Target: STAS/SEC14 domain-containing protein, from Myxococcales.

Target sequence: MTLWYFPGERIVRHEMHQYPGRETLEQVLMCGLELMREKGATKWLSDDRAGGALPRSHHEWGQNIWAPQAIAAGWRYWALLPPAEAIGNANMNRLVEVYAAKGVTAQIFREVGSAYRWLCQADAPAQKRSVRSG

Starting nanobody: QVQLVESGGGLVQAGGSLRLSCAASGYTSSIYAVGWYRQAPGKERELVAGIFLRSGNTYYADSVKGRFTISRDNAKNTVYLQMNSLKPEDTAVYYCAAVLDIRSLELYWGQGTQVTVSS

Predicted structure:
Amino acid sequence: MTLWYFPGERIVRHEMHQYPGRETLEQVLMCGLELMREKGATKWLSDDRAGGALPRSHHEWGQNIWAPQAIAAGWRYWALLPPAEAIGNANMNRLVEVYAAKGVTAQIFREVGSAYRWLCQADAPAQKRSVRSG
Amino acid sequence: QVQLVESGGGLVQAGGSLRLSCAASGYTSSIYAVGWYRQAPGKERELVAGIFLRSGNTYYADSVKGRFTISRDNAKNTVYLQMNSLKPEDTAVYYCAAVLDIRSLELYWGQGTQVTVSS
Repeated sequence: MTLWYFPGERIVRHEMHQYPGRETLEQVLMCGLELMREKGATKWLSDDRAGGALPRSHHEWGQNIWAPQAIAAGWRYWALLPPAEAIGNANMNRLVEVYAAKGVTAQIFREVGSAYRWLCQADAPAQKRSVRSG
Repeated sequence: QVQLVESGGGLVQAGGSLRLSCAASGYTSSIYAVGWYRQAPGKERELVAGIFLRSGNTYYADSVKGRFTISRDNAKNTVYLQMNSLKPEDTAVYYCAAVLDIRSLELYWGQGTQVTVSS
């Protein structure tokens, strides 16, 4: 499992090469959270394509322990690349809705390039948010 | 290489206290974070508490908040877990683990120390 930081866009990315076990995954995610604090990052890219299905207990840990601290640190945008068997899953749509309710704009991707481009533009000002004629 | 040695485990009555130590040796300047984990018989290993050595920021599992305190002594390259108001449910082998470099996020584990809380 590898943790990346992209300083130009202030994106933290994790990449699973295989499921590393719960202890390693949780520690790496806490390290990435500390990196978000240090760098003022608001954007996270989860590359779980090689990780397989995560245990339900990990999902609960993420919601109850990791996510509140990440949101307090300024997390706002989440790009997720799930394992291929999870794409289109109703649980993924529910996950997006759960995090939207917490103020985190989330989206699911199949390719890392698309996820990265989306994160690069996620906080760009609406260039023409003019309301002059309306 | 980094080596971690836990100490301070033992038998204690419910409501009592213990202080665990995680002494680090070797390339200790590369340690980014230290975590305490525990594993009870028949259960998965779980995160208990962690500390980031540069910032001093800490985090805790909900089950131990308010009872356990993680701290560091930079001069001794040692991380402590103060465990107060111990319950039988805290009975486990306690392990410390280190994250060395944020880029290669391998955990380096100690051998573990047994904590047993009698009812």

The structures were modelled, and whether each mutant bound better, worse or equally well was likewise judged by computation, not by experiment. Residues are numbered sequentially along each chain.

## L105I with E106K

This mutant of the starting nanobody, the first parent, was predicted to be beneficial, and both substitutions were carried forward. Position 105 is in CDR3, where L105 packed on target residues L3 and V28; I105 packed on V28 and C31 instead. Neighboring residue 106 had no steady target contact as glutamate or as lysine. The greasy contact at 105 was kept but moved, and the pair does not show which substitution mattered.

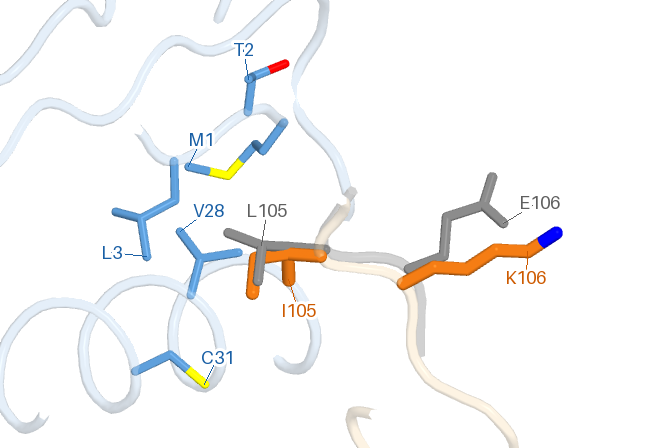
Close-up of L105I and E106K in the binder, with the old side chains in gray, the new ones in orange and target residues M1, T2, L3, V28 and C31 in blue. Only one of the repeated predictions is pictured each time, with dashes for its possible hydrogen bonds; only those that persist from model to model count as bonds in the text.

## Y32N with T58A

Against the new parent, this mutant was predicted to diminish binding, and it was set aside. In CDR1, Y32 packed on the target's C31, while N32 made no steady contact. In CDR2, T58 only grazed the target's Q69, and A58 lost even that. Asparagine has no aromatic ring to replace tyrosine's, which may be the larger part of the loss.

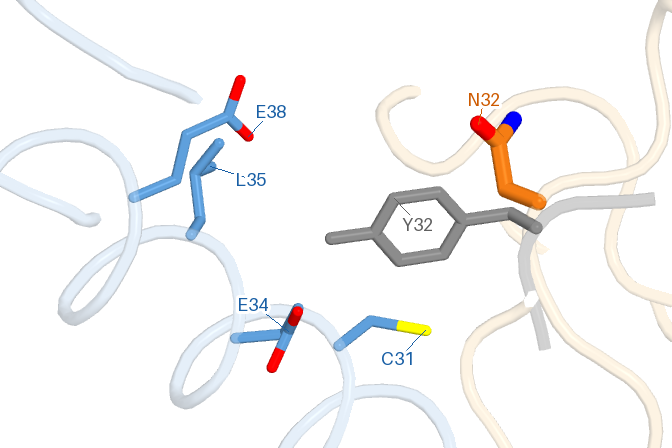
Close-up of Y32N beside target residues C31, E34, L35 and E38.

## Y59V with I105L

The prediction was strongly deleterious, so the parent stood. In CDR2, Y59 hydrogen-bonded to the target's Q27 and packed on M30. Valine cannot make that side-chain hydrogen bond and has no ring. I105L restored the starting residue in CDR3, which had been compatible with a modelled interface before, so Y59V is the likelier culprit, though the pair leaves this unproven. The model gave no reliable placement from which to read new contacts.

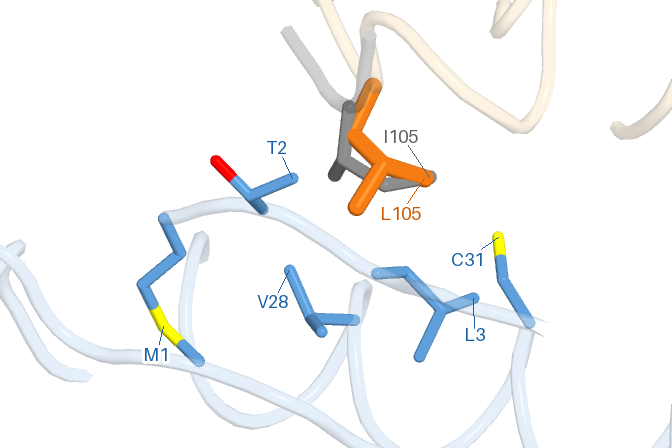
Close-up of I105L beside target residues M1, T2, L3, V28 and C31.

## R54A with Y59W

This mutant, too, was predicted to be strongly deleterious and was dropped. Both positions lie in CDR2. In the parent, R54 made only slight contact with the target's E38, whereas Y59 held Q27 and M30. Tryptophan is aromatic but larger than tyrosine and lacks its hydroxyl, so it may have been a poor substitute. The mutant's binding pose was too uncertain to show what replaced the old contacts.

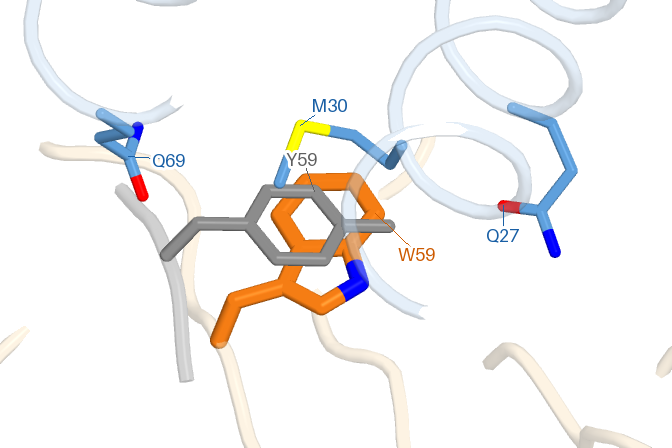
Close-up of Y59W beside target residues Q27, M30 and Q69.

## F52I with L107H

Predicted binding fell sharply, and the parent was retained. F52, in CDR2, packed on the target's M30, C31 and E34; L107, in CDR3, packed on E23, T24 and Q27. Isoleucine is greasy but not aromatic, and histidine is more polar than leucine, so either change could have weakened the packing. With no dependable pose for the mutant, the two effects cannot be separated.

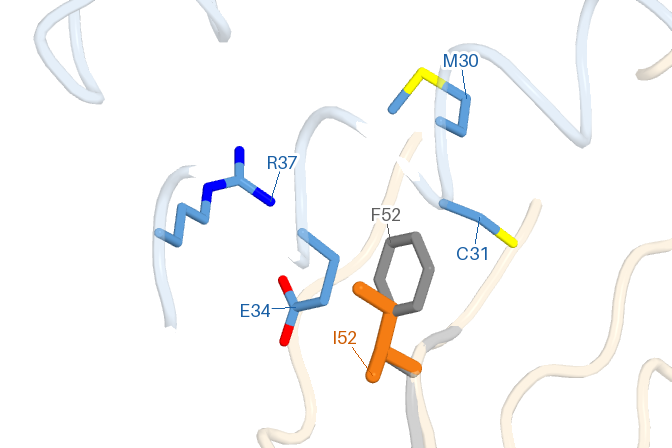
Close-up of F52I, laid onto the earlier design's pose, beside target residues M30, C31, E34 and R37.

## Y32V with Y59F

The mutant was predicted to be strongly deleterious and went no further. Y32 packed on the target's C31, and Y59 both packed on M30 and hydrogen-bonded to Q27. Phenylalanine keeps the ring at 59 but has no hydroxyl, so the side-chain hydrogen bond to Q27 could not survive. That loss may have contributed, but Y32V also removed an aromatic ring, and the model settled on no trustworthy interface.

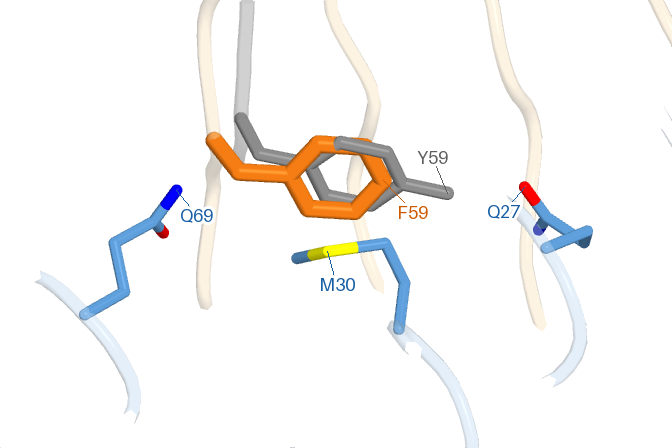
Close-up of Y59F beside target residues Q27, M30 and Q69.

## R54K with I102V

Here the substitutions were predicted to be neutral, and the parent was kept. In CDR2, R54 grazed the target's E38, and K54 made no steady contact. In CDR3, I102 packed on C31 and L35, while the smaller V102 only brushed L3 and C31. Both changes kept the character of the side chain, positive at 54 and greasy at 102, which may be why the thinner contacts cost little.

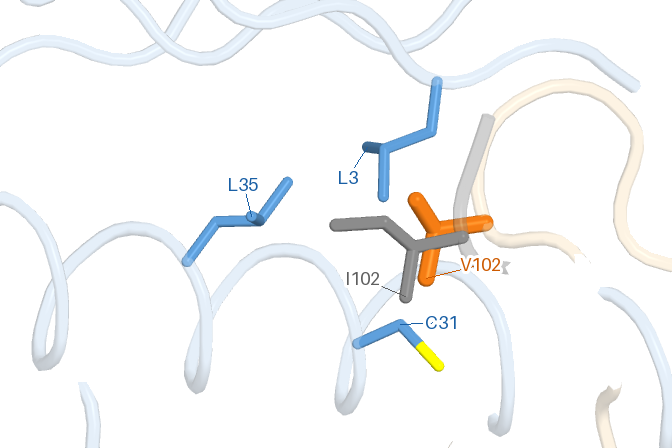
Close-up of I102V beside target residues L3, C31 and L35.

## S55R with L107Y

This mutant was predicted to diminish binding greatly, and it was rejected. S55, in CDR2, hydrogen-bonded to the target's E34; L107, in CDR3, packed on E23, T24 and Q27. Arginine's positive charge might have seemed a match for E34, yet both new side chains are much larger than the old, and size may have been the difficulty. No firm pose emerged to test that idea.

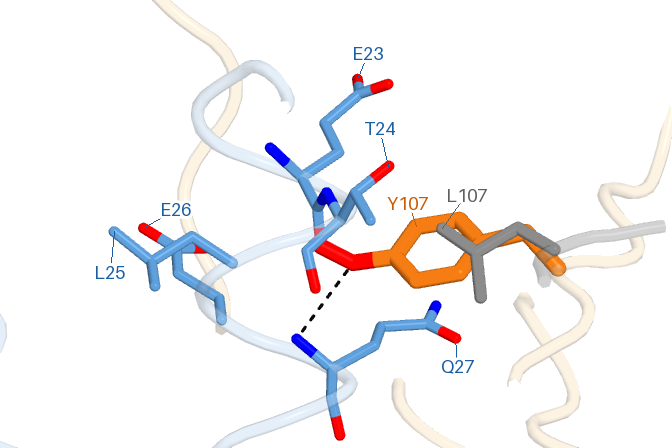
Close-up of L107Y beside target residues E23, T24, L25, E26 and Q27.

## R54K with L107P

A strongly deleterious prediction left the parent unchanged. R54K had been neutral alongside I102V, which points toward L107P, although the substitutions might also act together. L107 had packed on the target's E23, T24 and Q27. Proline is greasy too, but it is smaller and constrains the backbone, which may have disturbed CDR3. The mutant's contacts could not be read with confidence.

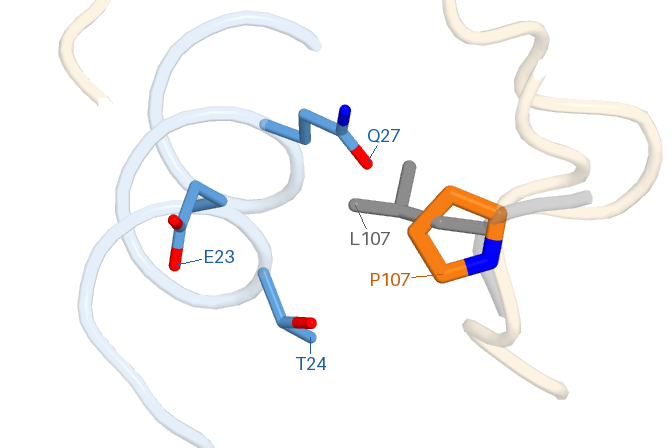
Close-up of L107P beside target residues E23, T24 and Q27.

## A33Y with V99I

The mutant was predicted to be strongly deleterious, and neither change was kept. A33, in CDR1, lightly touched the target's Q27, and V99, in CDR3, packed on the same residue. V99I is a modest enlargement within the greasy class; A33Y puts a large ring where there was a single methyl group. Crowding from tyrosine is a plausible cause, but without a reliable pose it remains a guess.

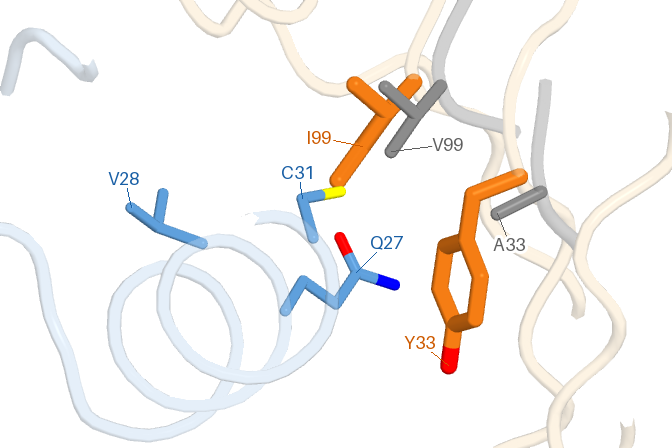
Close-up of V99I and A33Y beside target residues Q27, V28 and C31.

## N57Y with I105T

Binding was predicted to drop heavily, so the parent remained in place. N57, in CDR2, hydrogen-bonded to the target's E34, while I105 packed on V28 and C31. Tyrosine lacks asparagine's compact amide, and threonine is more polar than isoleucine. Either could have hurt, and the uncertain pose does not say which did.

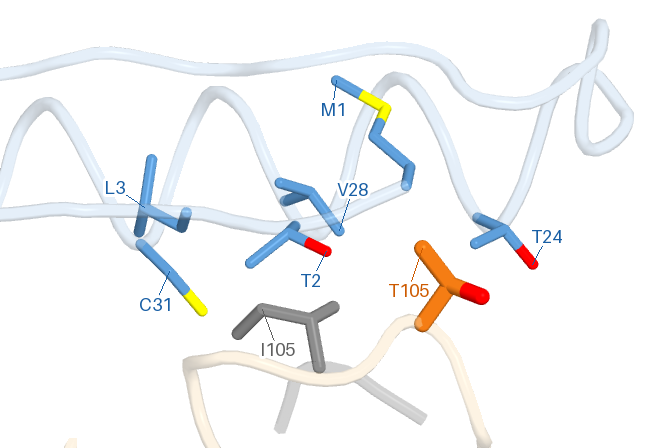
Close-up of I105T beside target residues M1, T2, L3, T24, V28 and C31.

## Y32F with N57T

This combination was predicted to be strongly deleterious and was discarded. Y32F keeps the ring that packed on the target's C31 and removes only a hydroxyl. N57T replaces the amide that hydrogen-bonded to E34, and this may be the more costly change, since N57Y also appeared in a failing pair. Neither pair isolates position 57, and the modelled placement was again unreliable.

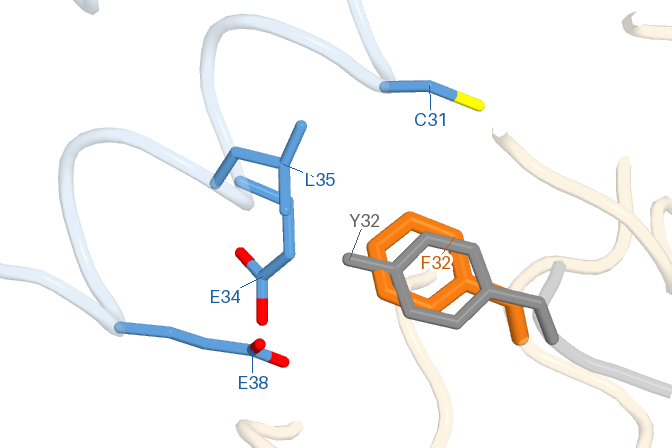
Close-up of Y32F beside target residues C31, E34, L35 and E38.

## Y32R with I105V

The two substitutions were predicted to leave binding about unchanged, and the parent was not replaced. R32 gave up packing on the target's C31 but formed a salt bridge with E38, its positive charge meeting a negative one. V105 packed on Q27, V28 and C31, and the binder's R45 gained a salt bridge with E23. The new charge pairing may have offset the lost aromatic contact.

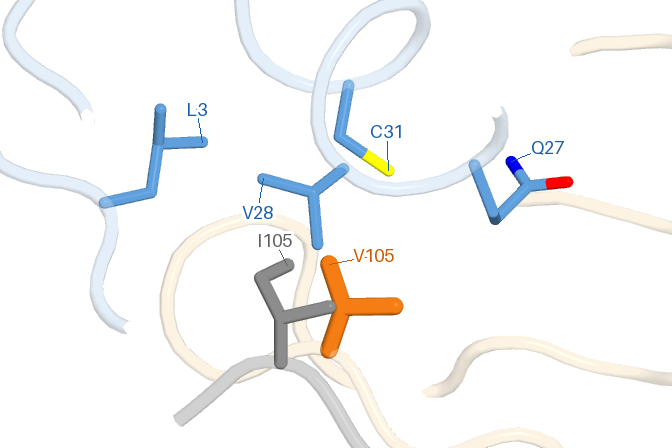
Close-up of I105V beside target residues L3, Q27, V28 and C31.

## G35T with I105G

This mutant was predicted to boost binding by a large margin and became the new parent, carrying T35 and G105 along with K106. In CDR1, G35 had no steady target contact; T35 hydrogen-bonded to Q27 and packed on it. In CDR3, I105 gave up its packing, leaving G105 barely touching T24 and V28. Elsewhere in the binder, Y37 gained a hydrogen bond to E26, L47 packed on E26 and I102 packed on L3, while D62 lost its packing on I65. The new side chain at 35 may account for much of the gain, but the pair does not isolate it.

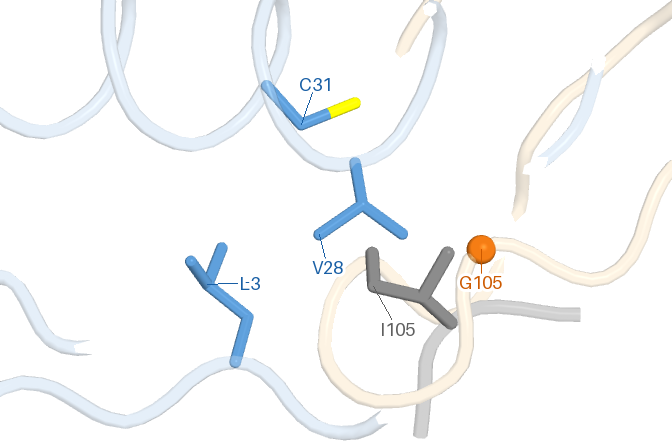
Close-up of I105G beside target residues L3, V28 and C31.

## T35G with R103G

Against the new parent, the mutant was predicted to be strongly deleterious and was not adopted. T35G erased the hydrogen bond and packing on the target's Q27, and the contacts of Y37 and L47 with E26 disappeared too. In CDR3, residue 103 kept its backbone-to-backbone hydrogen bond with L3, and I102 gained packing on L35. The contacts therefore point to T35G, though glycine's added flexibility at 103 could also have mattered.

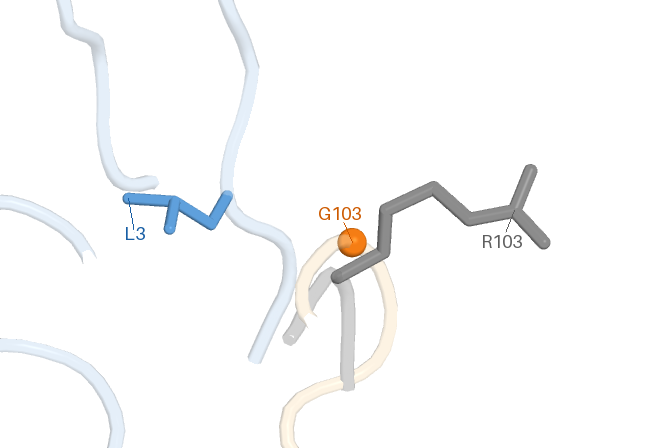
Close-up of R103G beside target residue L3.

## S55A with R103I

Predicted binding fell by a large amount, and the parent was unchanged. Alanine has no hydroxyl, so the hydrogen bond from S55 to the target's E34 was lost, leaving only a faint touch. N57 gained packing on E34, evidently without compensating. R103I preserved the backbone hydrogen bond with L3. The visible loss was at 55, but an effect of removing arginine's charge cannot be excluded.

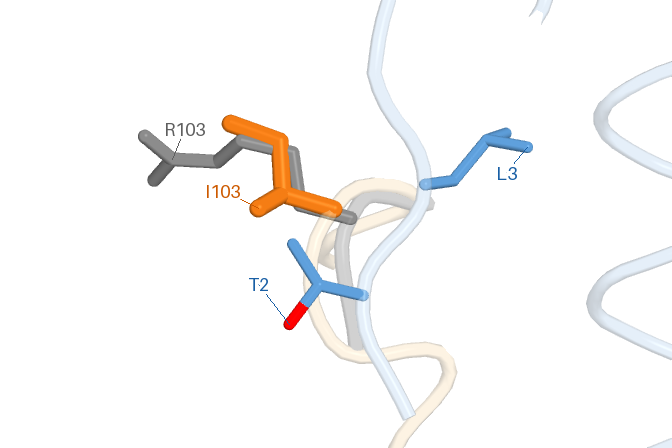
Close-up of R103I beside target residues T2 and L3.

## F52Y with S104T

The prediction was strongly deleterious, and the parent stayed. Y52 still packed on the target's M30 and E34 and gained a hydrogen bond to the backbone of M30, but it no longer packed on C31. In CDR3, residue 104 touched M1, T24 and V28 lightly both before and after. Y37 also lost its hydrogen bond to E26. These modest shifts do not fully explain so large a drop.

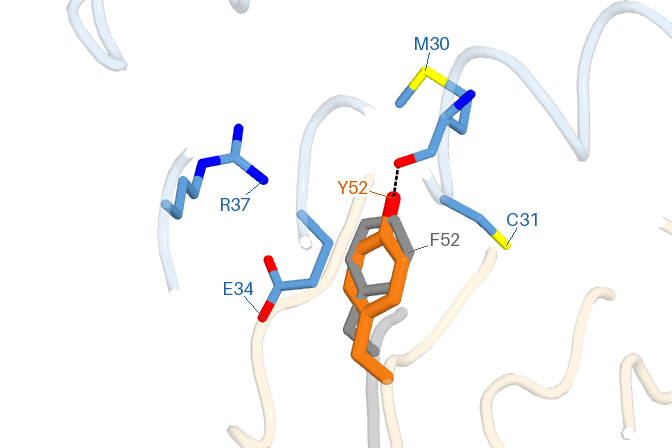
Close-up of F52Y beside target residues M30, C31, E34 and R37.

## S55Y with Y59W

This mutant was predicted to be strongly deleterious, and neither substitution was carried forward. S55 had hydrogen-bonded to the target's E34, and Y59 had engaged Q27 and M30. Both replacements are larger, so crowding within CDR2 is possible. The model offered no secure pose, and the two effects remain entangled.

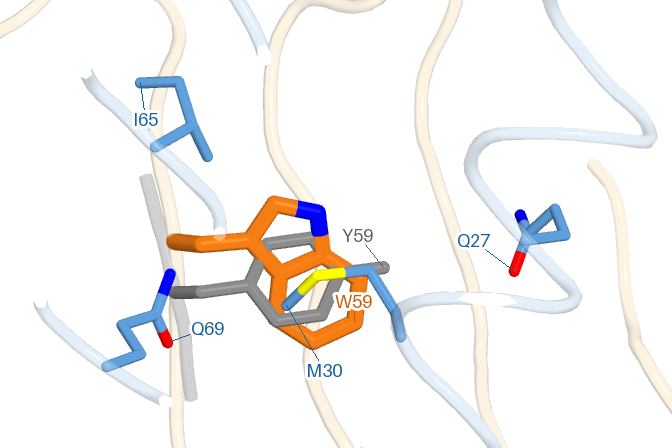
Close-up of Y59W beside target residues Q27, M30, I65 and Q69.

## The overall best

The best design was the G35T and I105G mutant, which also carried E106K. It was predicted to bind far better than the starting nanobody.

Final sequence: QVQLVESGGGLVQAGGSLRLSCAASGYTSSIYAVTWYRQAPGKERELVAGIFLRSGNTYYADSVKGRFTISRDNAKNTVYLQMNSLKPEDTAVYYCAAVLDIRSGKLYWGQGTQVTVSS

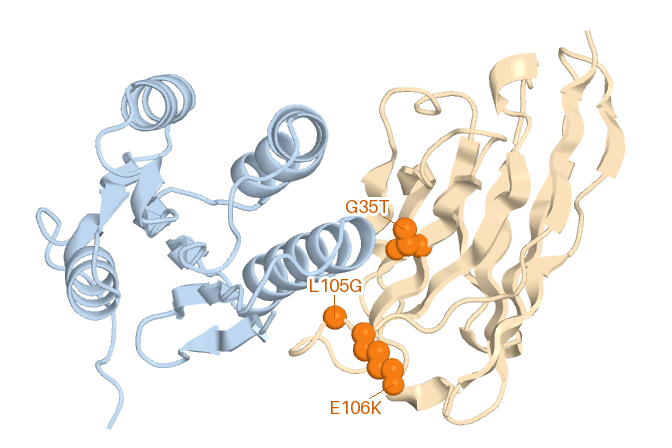
The whole final complex, with the target in pale blue, the binder in pale orange and the side chains that differ from the start shown as orange spheres.

## What this target wants from a binder

The predictions favor a CDR2 that pairs aromatic and small polar side chains: F52 against M30, C31 and E34; Y59 against Q27 and M30; and S55 and N57 hydrogen-bonded to E34. Every substitution tried at these four positions belonged to a strongly deleterious pair, so they are best left alone, even though no single change was isolated.

In CDR1, T35 is favored for its contacts with Q27. Position 32 suits tyrosine; arginine, able to pair with E38, was tolerated in a neutral pair, while asparagine, valine and phenylalanine all appeared in losing ones. In CDR3, a greasy leucine at 107 is the safest choice, since histidine, tyrosine and proline all accompanied large predicted losses. I102 tolerated valine in a neutral pair.

Position 105 is less settled. Isoleucine and glycine appeared in improving pairs, valine in a neutral one and threonine in a losing one, so greasy packing there seems dispensable when T35 is present. The patterns to avoid are losing the polar groups that face Q27 and E34, and adding bulk at A33 or S55, with the caution that paired substitutions leave each individual effect uncertain.